User: The target is a GPP34 family phosphoprotein from Mycobacteriaceae, possibly a single domain of it: MPQIAEDLLLLLLNNASGRPLLDKNRRSQALAAAIVLDLALAQRVRPATHGEPAKAGHLLVLQAPDIGDPVLDRAIHRLRRRPMDPAEAITKVGRGVNSQMLHRLEITGDIHTVRMGNRLFPEKYWPVTNNERANAVRQGVTDALFHYTAPSPSTAAIIAVLHGVNGFDAILSLDPVGKQQVSRWSQTIADGGWAAQTRDNRGPAVNLAVTAAVIAAALHSMN

The starting design is a 92-residue minibinder: SNFKLADDELISNPDVRYVADAFEDLINQLLDKNIKTEKQAKEFKKKYIKIIKKFKEEELDFQEFMEDHRKFMYSFFGKDKKQFEFFEEFLQ

Predicted complex (target, then binder):
Amino acid sequence: MPQIAEDLLLLLLNNASGRPLLDKNRRSQALAAAIVLDLALAQRVRPATHGEPAKAGHLLVLQAPDIGDPVLDRAIHRLRRRPMDPAEAITKVGRGVNSQMLHRLEITGDIHTVRMGNRLFPEKYWPVTNNERANAVRQGVTDALFHYTAPSPSTAAIIAVLHGVNGFDAILSLDPVGKQQVSRWSQTIADGGWAAQTRDNRGPAVNLAVTAAVIAAALHSMN
Amino acid sequence: SNFKLADDELISNPDVRYVADAFEDLINQLLDKNIKTEKQAKEFKKKYIKIIKKFKEEELDFQEFMEDHRKFMYSFFGKDKKQFEFFEEFLQ
């Protein structure tokens, strides 16, 4: 289940109108990055380290049967041919990702589709149906950024992605002081400091944290 | 008129098909009213097919397709007052 990508999209939809908040380019990059991080949490993707045949920081897809999730398996198939530069990976996973993830949240029942416009210019909007889930995602992000609450691995990943695309202006109304606070704190989280704060620092959470740092840096270089 | 805008093979996305069918209907109405010639309709088909191919080859989402589609429609109709008025009536 691509929970990080699902939660991120819920955060990027206006609750009242169902209109996407971030511009299409950055939204595609953010959703693609979140899917890669879902693969890292599933231990299907990791960055290469020094001394491996692949260049350090390039993404490796671990050999295993398909997960059985259409979103995750599509990303695996796009990434598995060779070790891949993270920016290239984000681009390849990002093709068609907005429609894919909107369809996914419609199937889960977390959003619904409202059709407007005319035959030649139909418009779709995606109001949130599961407000409890959307509010919980938002609360986790604001608790981490403004109350020094240790984020869950999922929330930390979302913050790292938003930091990488400079996406906080789309979801938060901040004055200049607040913007500096968010920028500093989100950078600390993106650098992986949050993983050191957990008592269970082995396996999936550590892989997620390490991969999130690589992904956030790649997103920053693309923007 | 029975003008066909695109082969079914090119359009697998049902939202894109819906929009392409609406434009096809518009073209046929323009032909029926002698507002456009068949030669002009074929020229529009050639240009519009490029937009459909871009959507498929670049794996664009529907909103990205609609941006190209909207630009094409307004560049097509925005140059002539009679055509623009007909276009606006079709939208209703």

What does the site look like?

Advisor: The target offers basic residues, including K24, R27, R78, R95, R115 and K124, and a loop carrying N118, R119 and the nonpolar L120, F121 and P122. The binder faces them with helices 1, 3 and 4 and the loop before helix 3. All structures and outcomes here are computed, and none is confirmed by experiment.

User: The binder's F90, in helix 4, grazes target R119 and L120. With F90D, does the binder hold on any differently?

Advisor: Not really; predicted binding is about the same. D90 has no steady target contact, and binder D25, Y74 and L91 each lose some packing. The ring probably contributes little. The starting design remains the current lead.

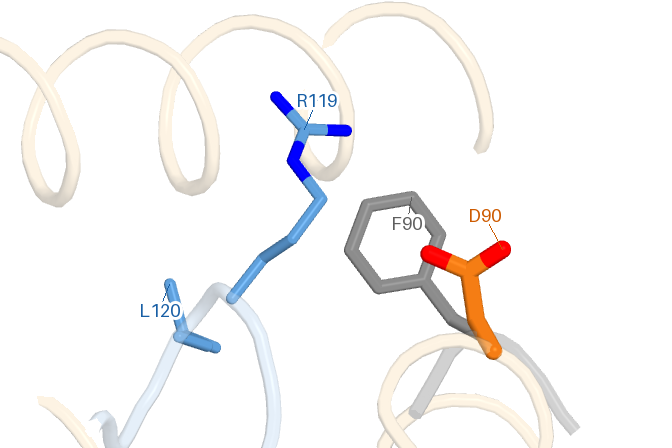
F90D beside target R119 and L120, with the old side chain gray, the new one orange and target residues blue. Only one of the repeated predictions is pictured each time, with dashes for its possible hydrogen bonds; the text counts only contacts that most of the models share.

User: Binder D25, in helix 1, forms a salt bridge with target R119. Binder loop residue E59 forms one with target R78, lies against R95 and hydrogen bonds to G96, backbone to backbone. Does the mutant with D25I and E59M bind more tightly than the current lead?

Advisor: No, it is predicted to bind less tightly. Its placement is too uncertain to describe new contacts. Removing two acids that face arginines plausibly costs attraction, but this mutant cannot separate the two replacements.

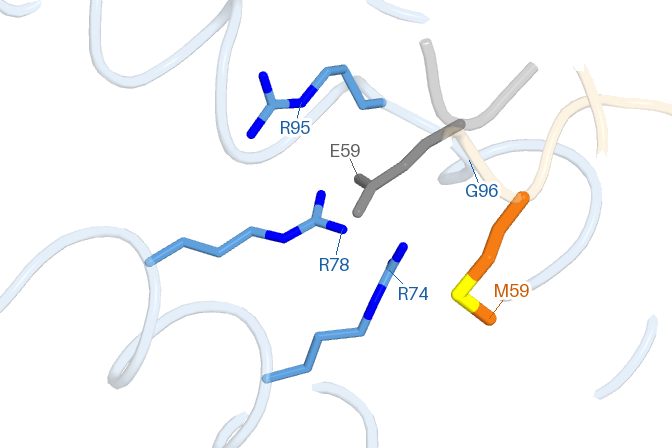
E59M with target R74, R78, R95 and G96.

User: Binder D21, in helix 1, brushes target R119, and binder R70, in helix 3, rests on target F121. Do D21E and R70K together make a better binder?

Advisor: No, the predictions put the two designs on par. E21 still only brushes R119, and K70 rests on F121. Both replacements preserve charge, which may be why so little changes.

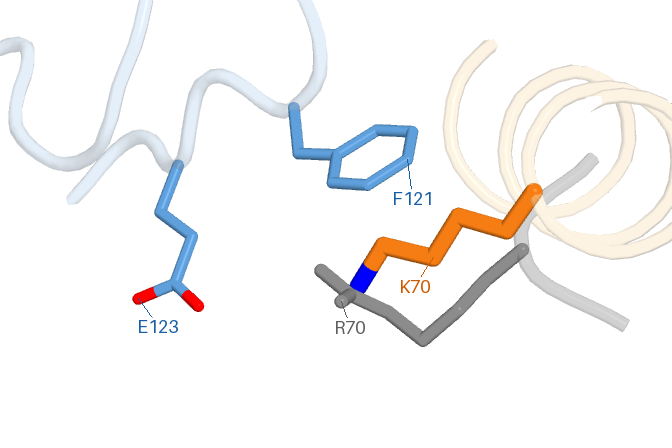
R70K with target F121 and E123.

User: Binder F87, in helix 4, sits against target L120 and F121. Is binding better after F87G, or not?

Advisor: Not better; it is essentially unchanged in the prediction. G87 makes no steady contact and binder Y74 loses its hold on target F121, while binder F62 gains contact with target K124. The ring seems dispensable, perhaps because other binder residues still cover this nonpolar patch.

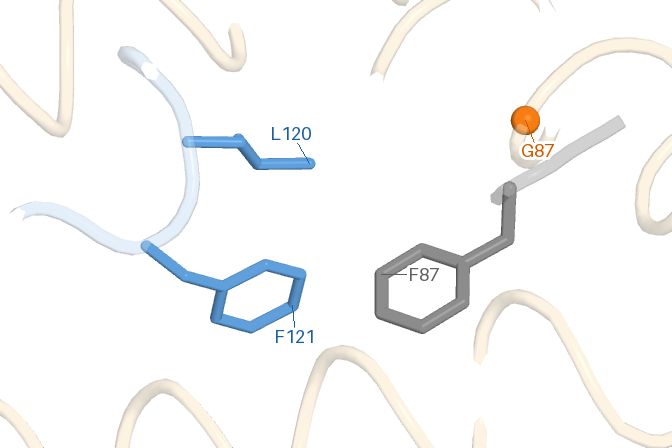
F87G with target L120 and F121.

User: Binder D61, in the loop before helix 3, makes only glancing contact with target N98 and S99. Is binding worse or better with D61H?

Advisor: Worse, by prediction, and no reliable pose emerges. The faint original contacts do not explain the drop, though losing a negative charge near a basic surface could contribute.

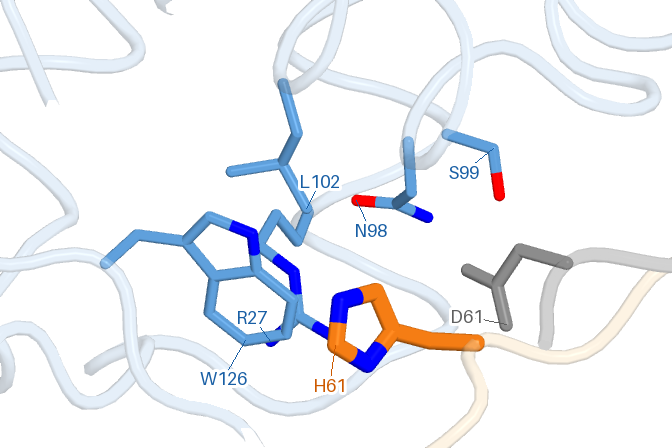
D61H with target R27, N98, S99, L102 and W126.

User: Binder L91, in helix 4, touches target N118, L120 and F121. Does L91E leave binding unchanged?

Advisor: Yes, modelled binding is about the same. E91 lies along target N118, R119 and L120 and hydrogen bonds to the backbone of the last two. Binder D25 and Y74 lose their packing against target R119 and F121, respectively. The new polar contacts may offset those losses.

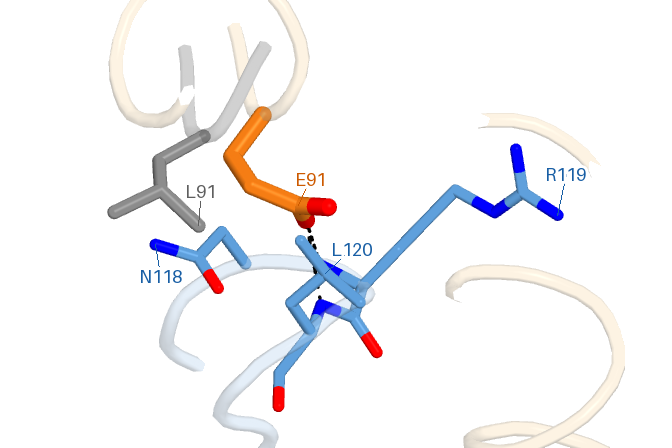
L91E with target N118, R119 and L120, the old binder overlaid on the new pose.

User: Binder Q63, in helix 3, only just reaches target K24. If we swap in Q63E, does the binder hold on any differently?

Advisor: Yes, it is predicted to hold on far better. E63 settles against K24 and forms a salt bridge with target R27. Binder D61 also gains contact with target G96 and hydrogen bonds to the backbone of N98 and S99. Glutamate adds a negative charge with little change of shape, so the likely explanation is a charge pair that also helps seat the neighboring loop. This mutant becomes the current lead.

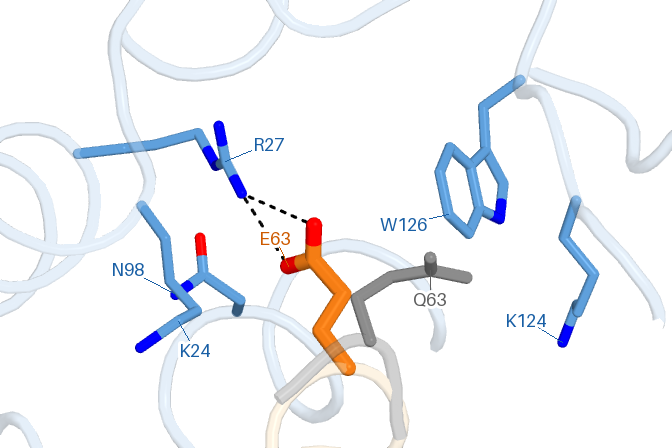
Q63E with target K24, R27, N98, K124 and W126.

User: In helix 3, binder E64 now lies against target K24 and forms a salt bridge with it, while binder R70 rests on target F121. Does adding E64D and R70M make binding tighter?

Advisor: Yes, tighter in the prediction. D64 keeps the salt bridge without the packing, and M70 still touches F121. Methionine may suit the aromatic ring better, and it removes a positive charge facing a basic target, but neither replacement can be credited alone. Both join Q63E in the current lead.

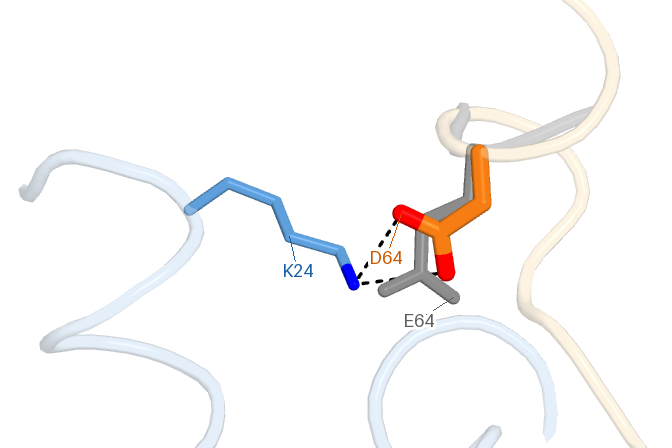
E64D with target K24.

User: Binder D61 now touches target K24, G96 and N98, forms a salt bridge with K24, and hydrogen bonds to the backbones and side chains of N98 and S99. Is the D61M version a better binder than the current lead?

Advisor: No, it is expected to be a far poorer binder. M61 touches K24 and N98, but the salt bridge and hydrogen bonds are gone. Binder F62 also loses its backbone hydrogen bond to target S99, and binder E63 its packing against K24. A nonpolar side chain apparently cannot sustain this polar network.

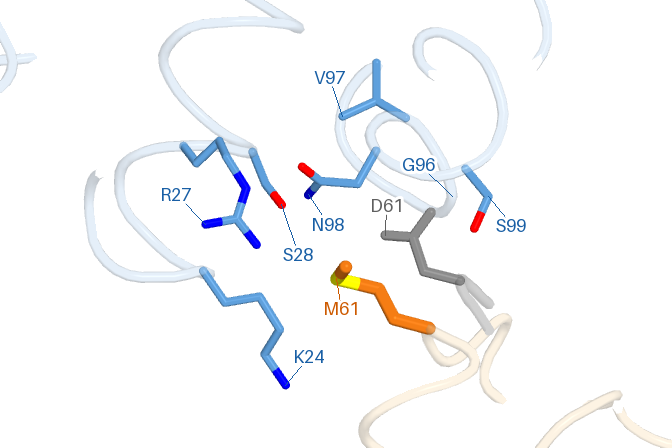
D61M with target K24, R27, G96, N98 and S99.

User: Starting from that same aspartate, bonded to target K24, N98 and S99, is binding better after D61E, or not?

Advisor: It is not; predicted binding is worse. E61 touches target G96 and N98 and hydrogen bonds to the backbone of V97, N98 and S99 and the side chain of S99. However, it lacks the K24 salt bridge, and binder F62 loses its bond to S99. The charge is the same, so the extra length probably spoils the fit.

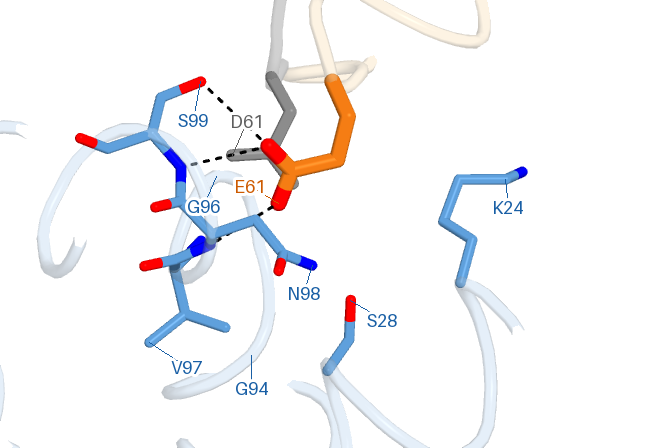
D61E with target K24, G96, V97, N98 and S99.

User: Binder F23, in helix 1, leans on target L120. Is binding worse or better with F23V?

Advisor: Better, according to the prediction. V23 hardly reaches L120, so the contacts do not explain the gain. Perhaps the smaller side chain gives the target loop more room. F23V is carried forward in the current lead.

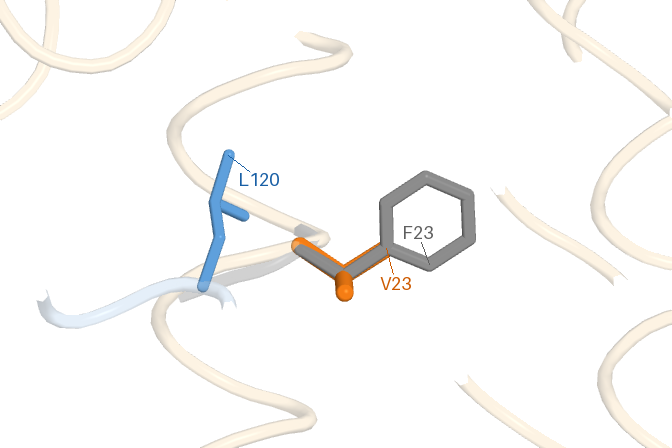
F23V with target L120.

User: Binder K81, in helix 4, has no lasting contact with the target. Does K81E leave binding unchanged?

Advisor: Yes, computed binding is about the same, and E81 has no lasting contact either. This suggests that added negative charge does little without a partner nearby.

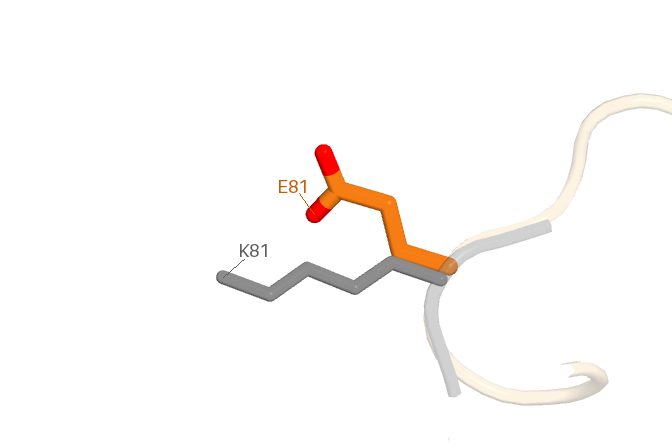
K81E, with no target residue close enough to be drawn.

User: Back at binder D61, with its bonds to target K24, N98 and S99, does swapping in D61Q change how the binder holds on?

Advisor: Yes, its predicted hold is far weaker. Q61 lies against target K24 and hydrogen bonds to its backbone and to target S28, leaving N98 and S99. Binder F62 loses its contacts with target S99 and K124, although binder E59 gains packing against target R95. Together with histidine, methionine and glutamate, this suggests the position needs both aspartate's charge and its short reach.

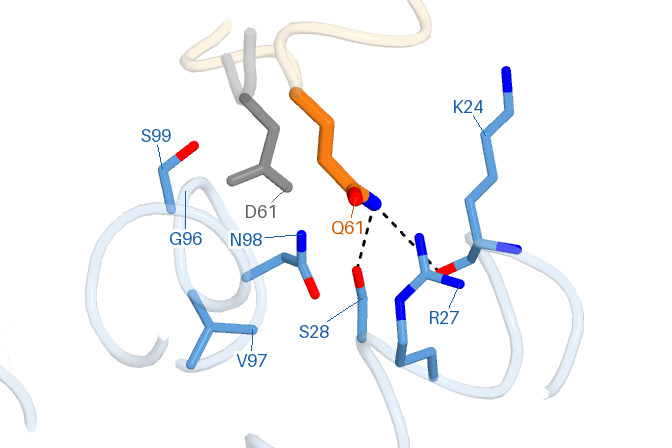
D61Q with target K24, S28, G96, N98 and S99.

User: Binder loop residue E59 now forms salt bridges with target R78 and R95, plus its backbone bond to G96. Does the E59K mutant bind more tightly than the current lead?

Advisor: No, less tightly, as modelled. Those contacts disappear, and K59 puts a positive charge near R78. Trading attraction for repulsion is the likely cause.

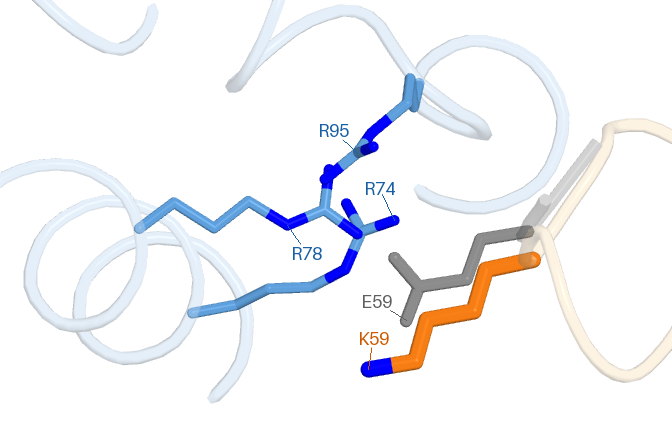
E59K with target R74, R78 and R95.

User: Binder D25 pairs with target R119, and binder M66, in helix 3, sits against target F121 and P122. Is the version with D25E and M66Q a better binder?

Advisor: No, it is predicted to be on par with the current lead. E25 keeps the salt bridge, while Q66 trades the packing for a hydrogen bond to the P122 backbone. That trade may be roughly even, though the two replacements could mask each other.

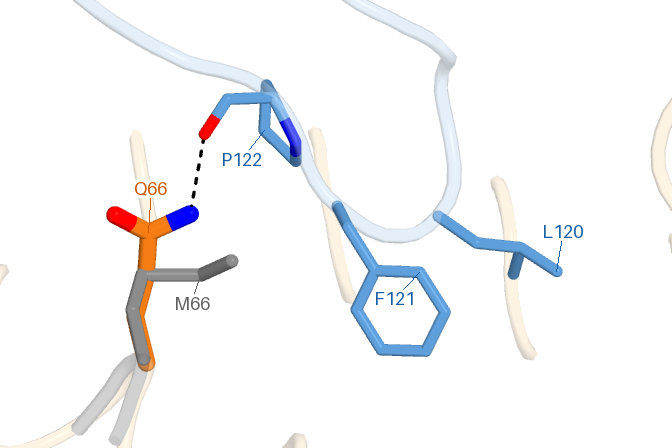
M66Q with target L120, F121 and P122.

User: In the current lead, binder L91 touches only target L120. Is binding better after L91I, or not?

Advisor: Not better; expected binding is about the same. I91 touches target N118, L120 and F121, and its backbone hydrogen bonds to N118. Since glutamate also makes little difference here, this position near the chain's end appears tolerant.

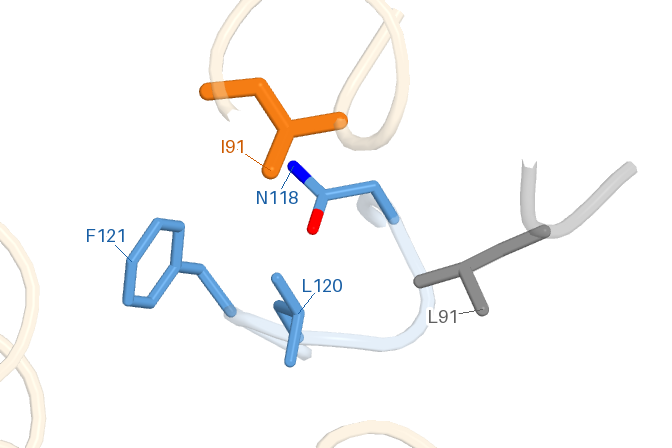
L91I with target N118, L120 and F121, the old binder overlaid on the new pose.

User: Which design ranks highest overall?

Advisor: The one carrying F23V, Q63E, E64D and R70M. It is predicted to bind far better than the starting design, and its interface is modelled with confidence.

Its sequence is: SNFKLADDELISNPDVRYVADAVEDLINQLLDKNIKTEKQAKEFKKKYIKIIKKFKEEELDFEDFMEDHMKFMYSFFGKDKKQFEFFEEFLQ

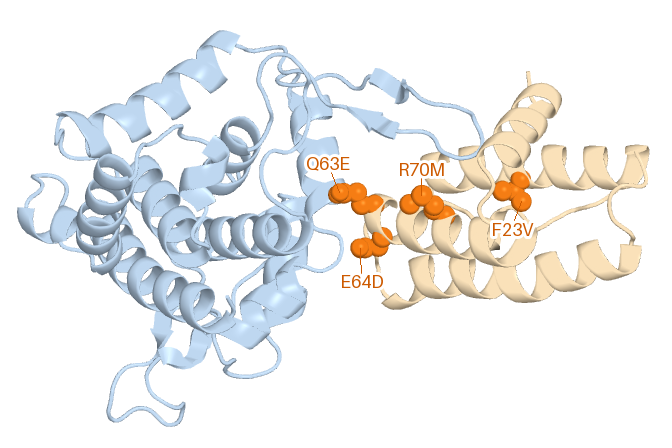
The whole final complex, with the target pale blue, the binder pale orange and side chains that differ from the start as orange spheres.

User: What does this target want from a binder?

Advisor: The predictions favor well-placed acids in the binder's loop and the start of helix 3: E59 facing target R78 and R95, E63 facing target R27, and a short aspartate at 61 linking target K24, N98 and S99. Binder D15, D25 and D64 add salt bridges, though their individual value is not isolated.

They also favor nonpolar cover for target L120, F121 and P122, supplied by binder residues such as V19, A22, M70 and M73. Bulk is not always useful there: valine outranks phenylalanine at binder position 23, and positions 87, 90 and 91 tolerate the replacements tried.

The predictions argue against a positive charge at binder position 59, removing the acids at 25 and 59 together, and putting a longer or uncharged side chain at 61.